Side-chain swaps in a minibinder against an AraC family regulator

A lone tryptophan, set on a strand among acidic side chains, marks the target site on this AraC family transcriptional regulator from Sphaerotilaceae. The strands also present aromatic and aliphatic residues, and the surrounding loops are rich in glutamate. All structures and outcomes described here are computed predictions that have not been checked by experiment.

Target sequence, possibly one domain of the protein: MTDTHATAPLSLPELHRLLGLTEVDAPLIASILAHTTPAGAPAPTELSQKRKKEIRAGFVLLKELGVVMSFTPRETHAVDFGEPLGPGTHVLSALFYYPEGSEEVEPYAGEAPFASTPVETREQALAAYGEPSDGEEDEGIVEWEQWQVEDRELTADYADDGAVLTLTVALPLSL

Starting minibinder, 74 residues: MDIDGDLILDDLDEDDLVEAINKYAPPEKYDFLINILDIPKDGRDRVILFFYARRFMSKENYERFLEELKRKQQ

Computed backbone of the complex, before any changes:
């Protein structure tokens, strides 16, 4: 009831179910608060002004977890991704996982989206996800590959040596 | 990360990115893509910009966007 800080590790199915929700939807607010509230702080019940500003700018960083939540404005979302699942002005449209981290987030250490193992190389991505539905290659260097998995668009972006820089789970584009 | 083998995202100048976005993005997506540049991120986090650029730009314009950025980086 008053436990305000220590949370269970990320639940990927829970995160993926948040896609399409907005900054005013309770499940998404709870997830942001659970993953961004400092140790020992009381459990907040609403987003701070700082978090609201970050959402309006488009991103909330789950720094210690290696995940970036990406938000699109409602009008952009409705045109390109279909009707949002909530009434707010900013929609969670993508989740970026950084297996090797960045200067902004620590390495993501969990199992890869839609896989039972880490996916840290292109070879592992192909083994986990199969034949891509789209991608880009230049002079033998594959830059990114994309799969359609469980109503989501999954993208791997690669370094030149085939290491996965990010895995992205996003709402698919509306046609 | 390296896009197209020759492009180093960490080193791209923000003014060059703004110019390239203005040339090749659909006008209705310009503000969204520009706002990504205001996030306090390093060059590895710029993959987010390129993820959205290739979703919102036509394949032809995305290729031109990449080629122009490669020229500017030299």
């Amino acid at each position: 009831m008053t436990d305000t800080h220590a949370t269970a590790p990320l639940s990927l199915p829970e995160l993926h179910r948040l896609l399409g929700l907005t900054e005013v939807d309770a499940p998404l607010i709870a997830s942001i608060l659970a993953h961004t509230t400092p140790a020992g702080a009381p459990a907040p019940t609403e987003l701070s002004q700082k978090r609201k500003k970050e959402i309006r700018a488009g991103f909330v960083l789950l720094k210690e977890l290696g995940v970036v939540m990406s938000f699109t404005p409602r009008e952009t979302h409705a045109v390109d991704f279909g009707e949002p699942l909530g009434p707010g002005t900013h929609v969670l449209s993508a989740l970026f996982y950084y297996p090797e981290g960045s200067e902004e987030v620590e390495p993501y250490a969990g199992e890869a989206p839609f896989a039972s193992t880490p996916v840290e190389t292109r070879e592992q991505a192909l083994a986990a996800y199969g034949e891509p539905s789209d991608g880009e290659e230049d002079e033998g260097i594959v830059e990114w590959e994309q799969w359609q998995v469980e109503d989501r668009e999954l993208t791997a972006d690669y370094a030149d040596d085939g290491a996965v820089l990010t895995l992205t789970v996003a709402l698919p584009l509306s046609l | 990360m390296d896009i197209d083998g020759d492009l180093i995202l960490d080193d791209l100048d923000e003014d060059d990115l703004v110019e390239a976005i203005n040339k090749y993005a659909p006008p209705e997506k310009y503000d969204f893509l520009i706002n990504i540049l205001d996030i306090p991120k390093d060059g590895r986090d710029r993959v987010i910009l390129f993820f959205y650029a290739r979703r919102f730009m036509s394949k032809e314009n995305y290729e031109r966007f990449l080629e122009e950025l490669k020229r500017k980086q030299q």

The binder meets the site mainly through helices 2 and 3, the loop between them and its N-terminal loop. Each design below makes one swap in the best design so far, initially the starting sequence, and is compared with it.

R55A, in binder helix 3, ranks far worse. The arginine lies against target F81 and L173, forms a salt bridge with E153 and hydrogen bonds to the backbone of L171. Alanine has neither the reach nor the charge to do the same, which probably explains the loss. The variant cannot be placed reliably on the target, so its own contacts are unknown.

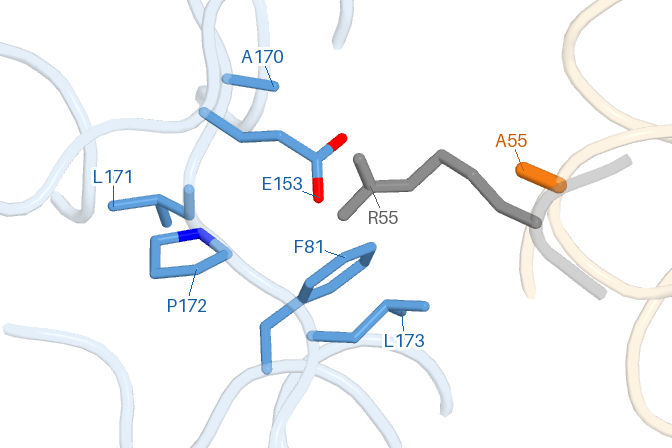
Close-up of R55A laid onto the earlier pose, with the old side chain in gray, the new one in orange and target residues, including F81, E153, L171 and L173, in blue. In every panel, a dashed line is a polar contact in that particular model; the description keeps to bonds found in a majority of the models.

D42L, in the loop before helix 3, leaves predicted affinity about the same. The aspartate rests against target E103 and hydrogen bonds to its backbone, at the price of bringing negative charges together. Leucine makes no lasting contact, and the salt bridge from binder R44 to target E100 also disappears. Relief of repulsion may offset these losses, and D42 is retained.

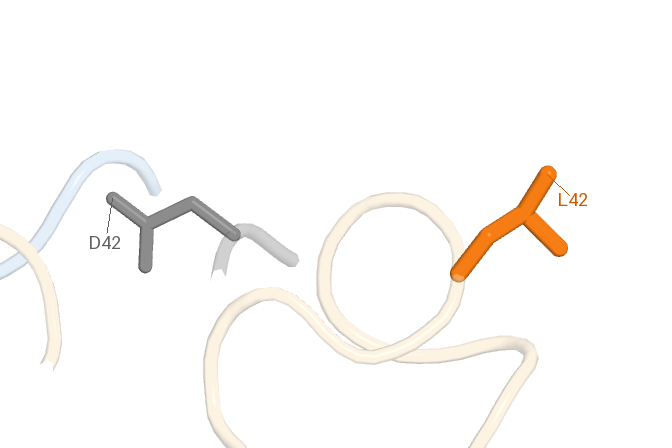
Close-up of D42L, with the old binder laid onto the new pose and no target residue near enough to be drawn.

With I48F in helix 3, the design is predicted to bind more weakly. Isoleucine sits in a hydrophobic patch formed by target F59, V68 and F96, and phenylalanine touches the same residues. However, binder D42 and D45 lose their hydrogen bonds to the target's E103 backbone and S102, respectively. The bulkier ring may shift this end of the helix while adding little at the patch.

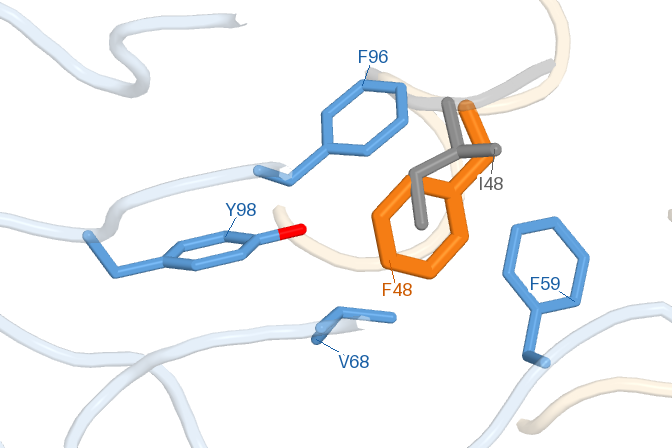
The I48F swap with target F59, V68, F96 and Y98.

Predicted affinity decreases sharply with R54Y, also in helix 3. The arginine lies along the site's tryptophan, target W144, and forms a salt bridge with D157. Tyrosine could in principle stack on a tryptophan, but it offers no positive charge to the aspartate. That is a plausible cause, although the variant yields no dependable complex to inspect.

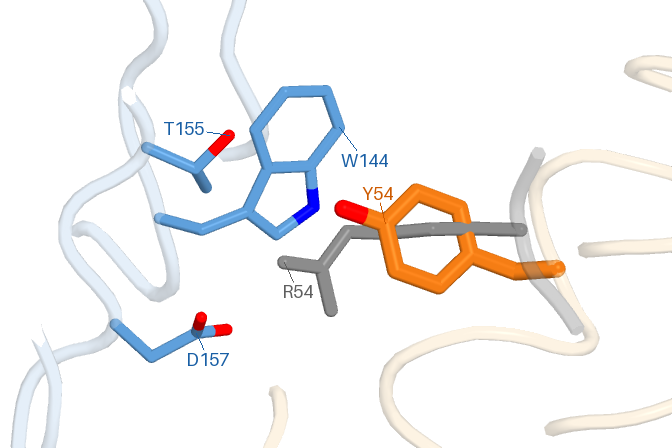
R54Y laid onto the earlier pose, beside target W144, T155 and D157.

R54E, a charge reversal at the same position, ranks far worse. Its placement is also uncertain, but in the original arrangement glutamate would put a carboxylate where arginine pairs with target D157. Together, the tyrosine and glutamate results suggest that this spot favors a positive group able to lie against W144. The binder keeps R54.

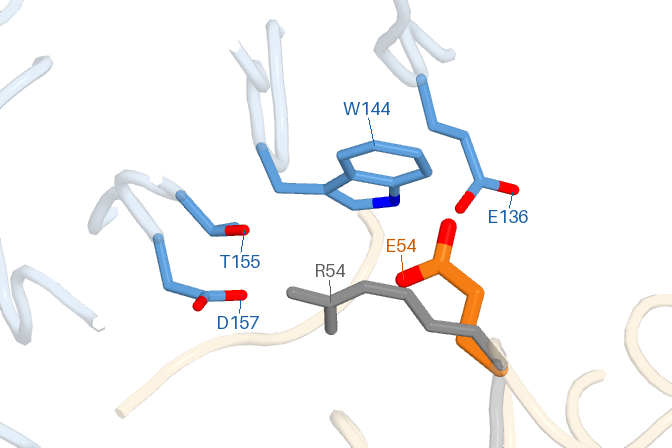
R54E laid onto the earlier pose, beside target E136, W144, T155 and D157.

R55H is expected to reduce affinity greatly. Histidine is shorter than arginine and mostly uncharged at neutral pH, so it is unlikely to pair with target E153 while also reaching the L171 backbone. This reading rests on the arginine's contacts, since the variant has no trustworthy binding mode.

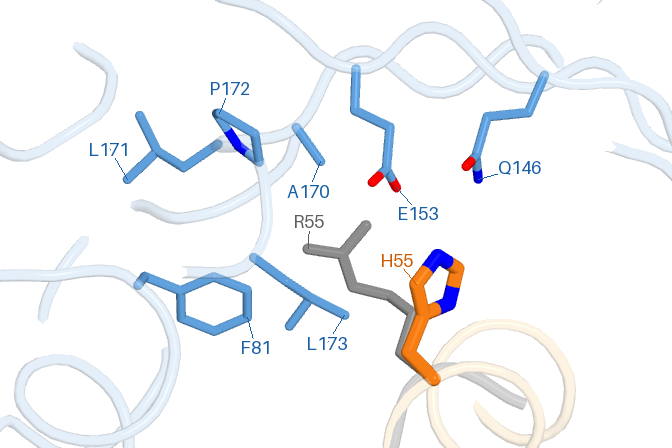
R55H laid onto the earlier pose, with target residues including F81, Q146, E153 and L171.

The R55K design is predicted to bind far more weakly, and its position on the target is unresolved. Lysine keeps the positive charge but lacks the flat guanidinium group that can donate hydrogen bonds in several directions. Taken with alanine and histidine, it suggests that arginine's shape matters for engaging target E153 and the L171 backbone together. R55 stays, and the starting sequence remains the best design so far.

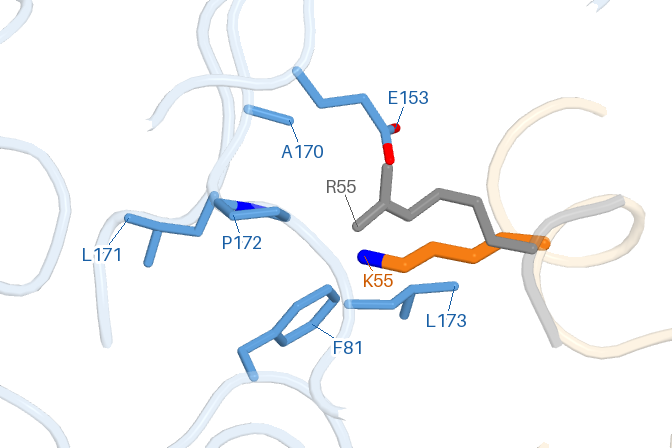
R55K laid onto the earlier pose, with target residues including F81, E153, L171 and L173.

I48Y ranks worse. Tyrosine contacts target F59, V68 and F96 as isoleucine does, but binder D42 loses both its packing against target E103 and its hydrogen bond to that backbone. Both aromatic swaps at position 48 thus disturb the neighboring loop contacts, which suggests that a smaller aliphatic side chain fits the space better. I48 is kept.

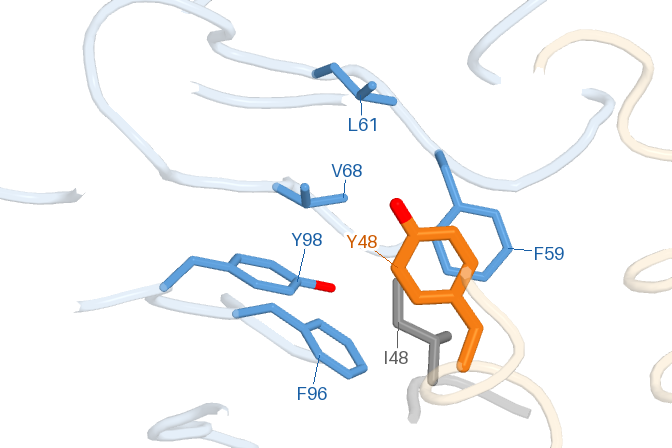
The I48Y swap with target F59, L61, V68, F96 and Y98.

With P40F, in the loop after helix 2, predicted affinity increases. Proline only grazes target E104, whereas phenylalanine settles against F59, L61 and E104. Binder N35 gains a hydrogen bond to the target's A57 backbone and binder V47 meets target L165, although some contacts lapse, including that of binder F51 with target A170. The ring probably helps by covering more of the hydrophobic patch. P40F is carried forward.

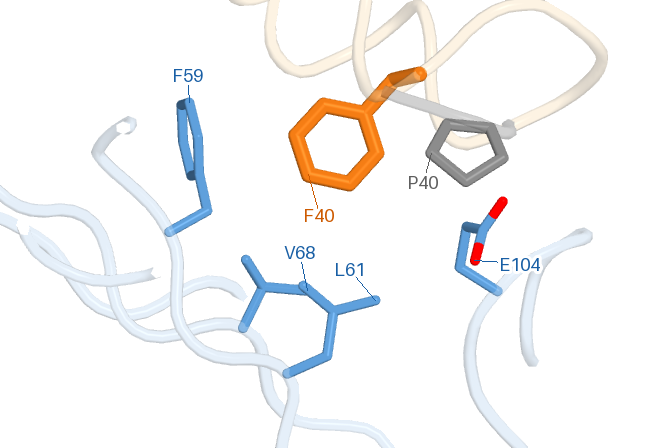
P40F with target F59, L61, V68 and E104, the old binder laid onto the new pose.

K29I, in helix 2, ranks about level with the P40F design. The lysine leans on target T76 and forms a salt bridge with D80, while isoleucine only brushes T76. The bridge therefore seems to contribute little, as is common for charge pairs that compete with water. The swap is not adopted.

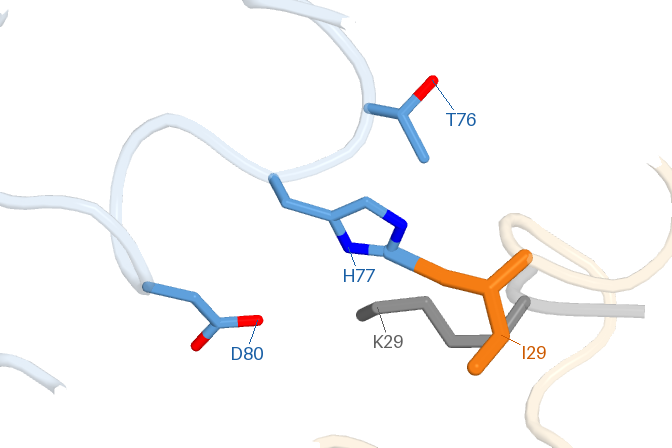
The K29I swap with target T76, H77 and D80.

D4Y, in the N-terminal loop, is expected to enhance affinity. In the best design so far, the aspartate sits against target E143, a residue of the same charge. Tyrosine contacts E143, D157 and L165 and hydrogen bonds to D157, while neighboring binder I3 gains a backbone-to-backbone hydrogen bond with target D160. Reduced repulsion and a better anchored loop may both contribute. D4Y is kept alongside P40F.

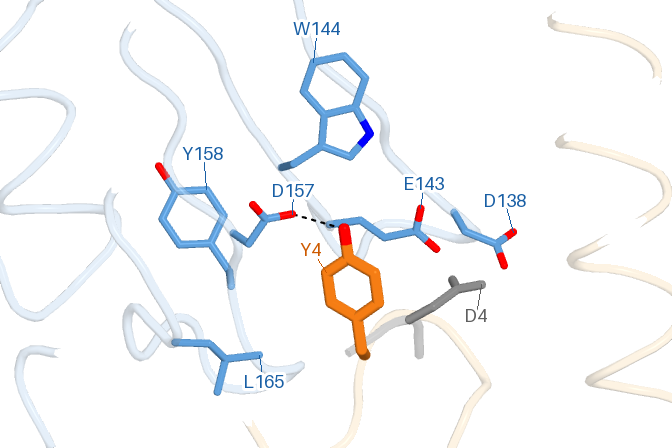
The D4Y swap with target D138, E143, W144, D157, Y158 and L165.

The design with V47K, in helix 3, is predicted to bind far more weakly. Valine fits against target D157 and L165. Lysine still touches L165 and hydrogen bonds to the Y158 backbone, but forms no salt bridge with D157. The hydrogen bonds from binder Y4 to target D157 and from binder I3 to target D160 are lost, so the longer side chain appears to crowd the N-terminal loop. V47 stays.

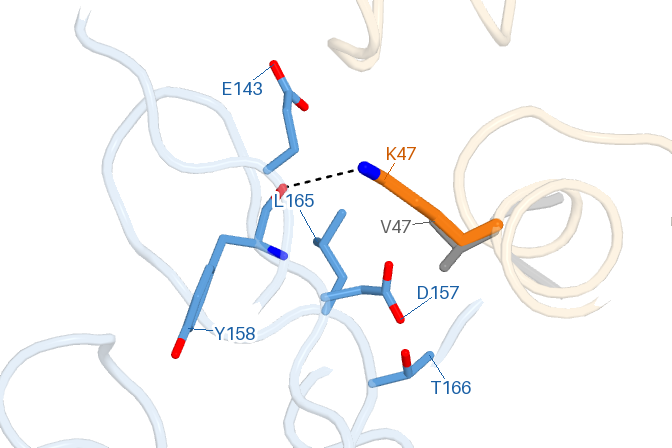
The V47K swap with target E143, D157, Y158, L165 and T166.

Predicted affinity is essentially unchanged by D2P, near the N terminus. The aspartate rests on target L165, which proline scarcely reaches, and binder R44 gains contact with target E100. The side chain at position 2 seems to matter little, and the swap is left out.

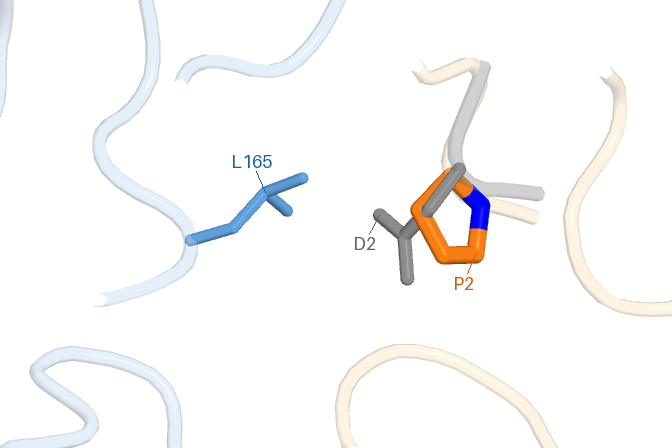
The D2P swap beside target L165.

With Y52E in helix 3, predicted affinity decreases. Tyrosine lies against target F59 and F96 and hydrogen bonds to S70. Glutamate preserves a hydrogen bond to S70 but gives up the aromatic contacts, and binder F32 parts from target T72. The likely costs are the missing ring and a charge placed beside a hydrophobic surface. Y52 is retained.

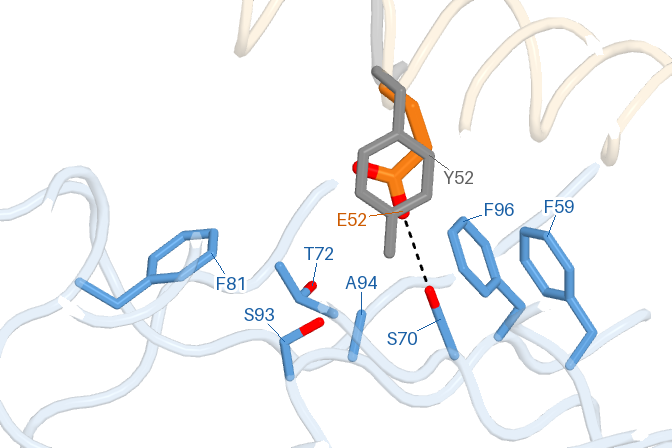
The Y52E swap with target residues including F59, S70, T72 and F96.

F56H, further along helix 3, ranks about the same. Phenylalanine lies against target D80, and histidine makes only marginal contact there. Some packing elsewhere is also lost, including that of binder Y4 with target E143, with no clear effect on the outcome. The position appears to tolerate a smaller, more polar ring, but F56 remains.

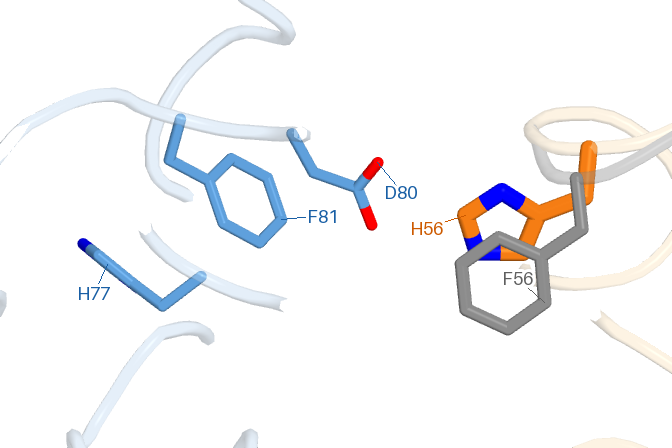
The F56H swap with target H77, D80 and F81.

The design with D45G, near the start of helix 3, is predicted to bind more tightly. The aspartate hydrogen bonds to target S102 but presses against the similarly charged E104. Glycine instead hydrogen bonds through its backbone to target Y98, and the backbone of binder K41 bonds to target E104, although binder R44 loses some packing. Removing the carboxylate probably lets the backbone approach this acidic loop, outweighing glycine's usual cost in a helix. D45G joins P40F and D4Y.

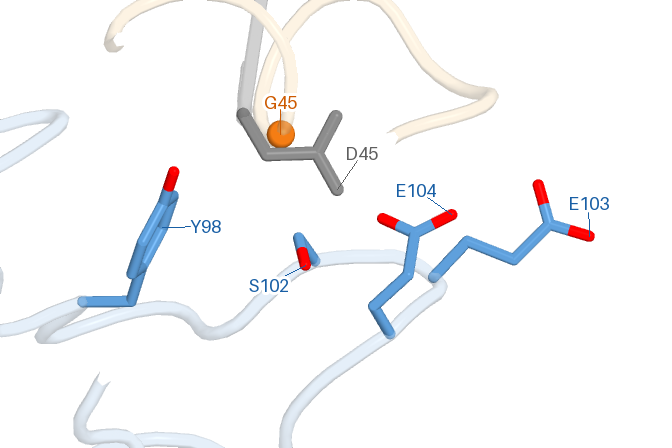
The D45G swap with target Y98, S102, E103 and E104.

D6K, in the N-terminal loop, is expected to leave affinity much as it is. The aspartate lies near the acidic target residues D138 and E139, and lysine replaces that arrangement with a salt bridge to E139. The contacts look more favorable and do not explain the lack of gain. The swap is not carried forward.

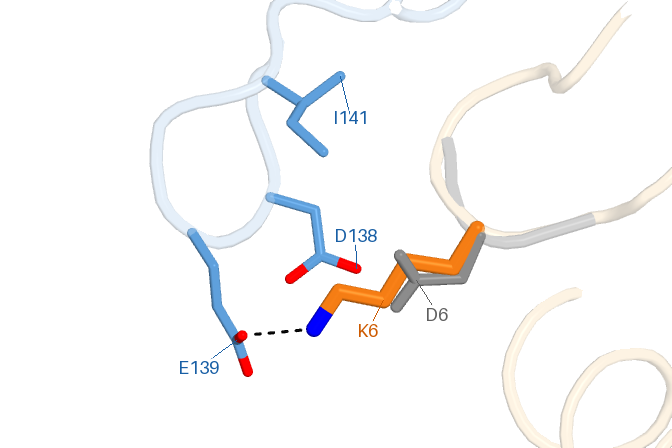
The D6K swap with target D138, E139 and I141.

I3K, in the same loop, ranks on a par with the best design so far. Both isoleucine and lysine touch target D160 and make a backbone-to-backbone hydrogen bond with it, an interaction that presumably depends little on the side chain. Elsewhere, binder R44 gains contact with target S102, and binder K59 loses its salt bridge to target E136. I3 is kept.

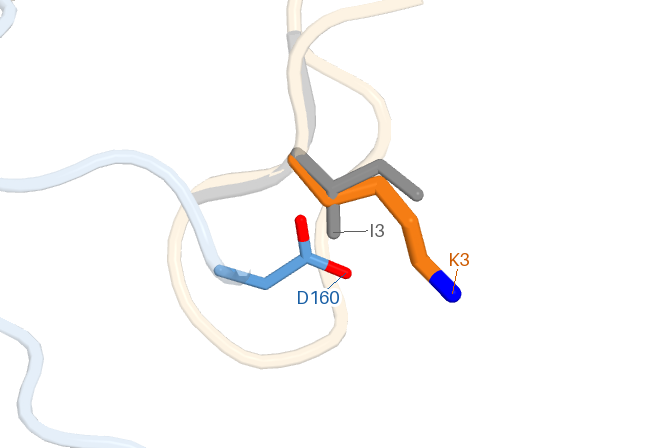
The I3K swap beside target D160.

The best design overall combines D4Y, P40F and D45G. It ranks far better than the starting design, and its interface is predicted with confidence.

Final sequence: MDIYGDLILDDLDEDDLVEAINKYAPPEKYDFLINILDIFKDGRGRVILFFYARRFMSKENYERFLEELKRKQQ

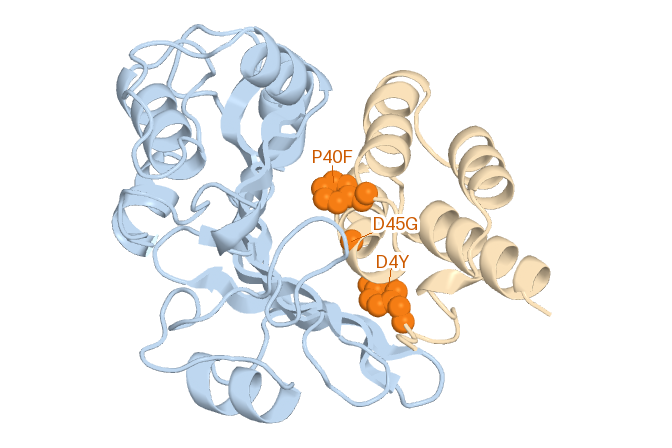
The whole final complex, with the target in pale blue, the binder in pale orange and the side chains that differ from the start as orange spheres.

The predictions favor a binder whose helix 3 carries arginine at both 54 and 55, the first for target W144 and D157, the second for target F81, E153, L173 and the L171 backbone. The hydrophobic patch around target F59, L61, V68 and F96 is best served by isoleucine at binder position 48, with phenylalanine at 40 and tyrosine at 52. Binder F32, I36, I39 and F51 also contact this patch, although they are not varied here. Near target D157 and L165, the preference is for a compact valine at 47 and a tyrosine at 4 that can both pack and hydrogen bond. Beside target Y98 and E104, glycine at 45 is favored over aspartate.

The predictions argue against replacing either arginine, even with lysine at 55, and against aromatic rings at 48, lysine at 47 and acidic side chains at 4, 45 and 52. The swaps tried at binder positions 2, 3, 6, 29, 42 and 56 make little difference. Although the site is acidic, simply adding lysine does not raise predicted affinity, and positive charge appears to count most where the side chain also fits the surface around its partner.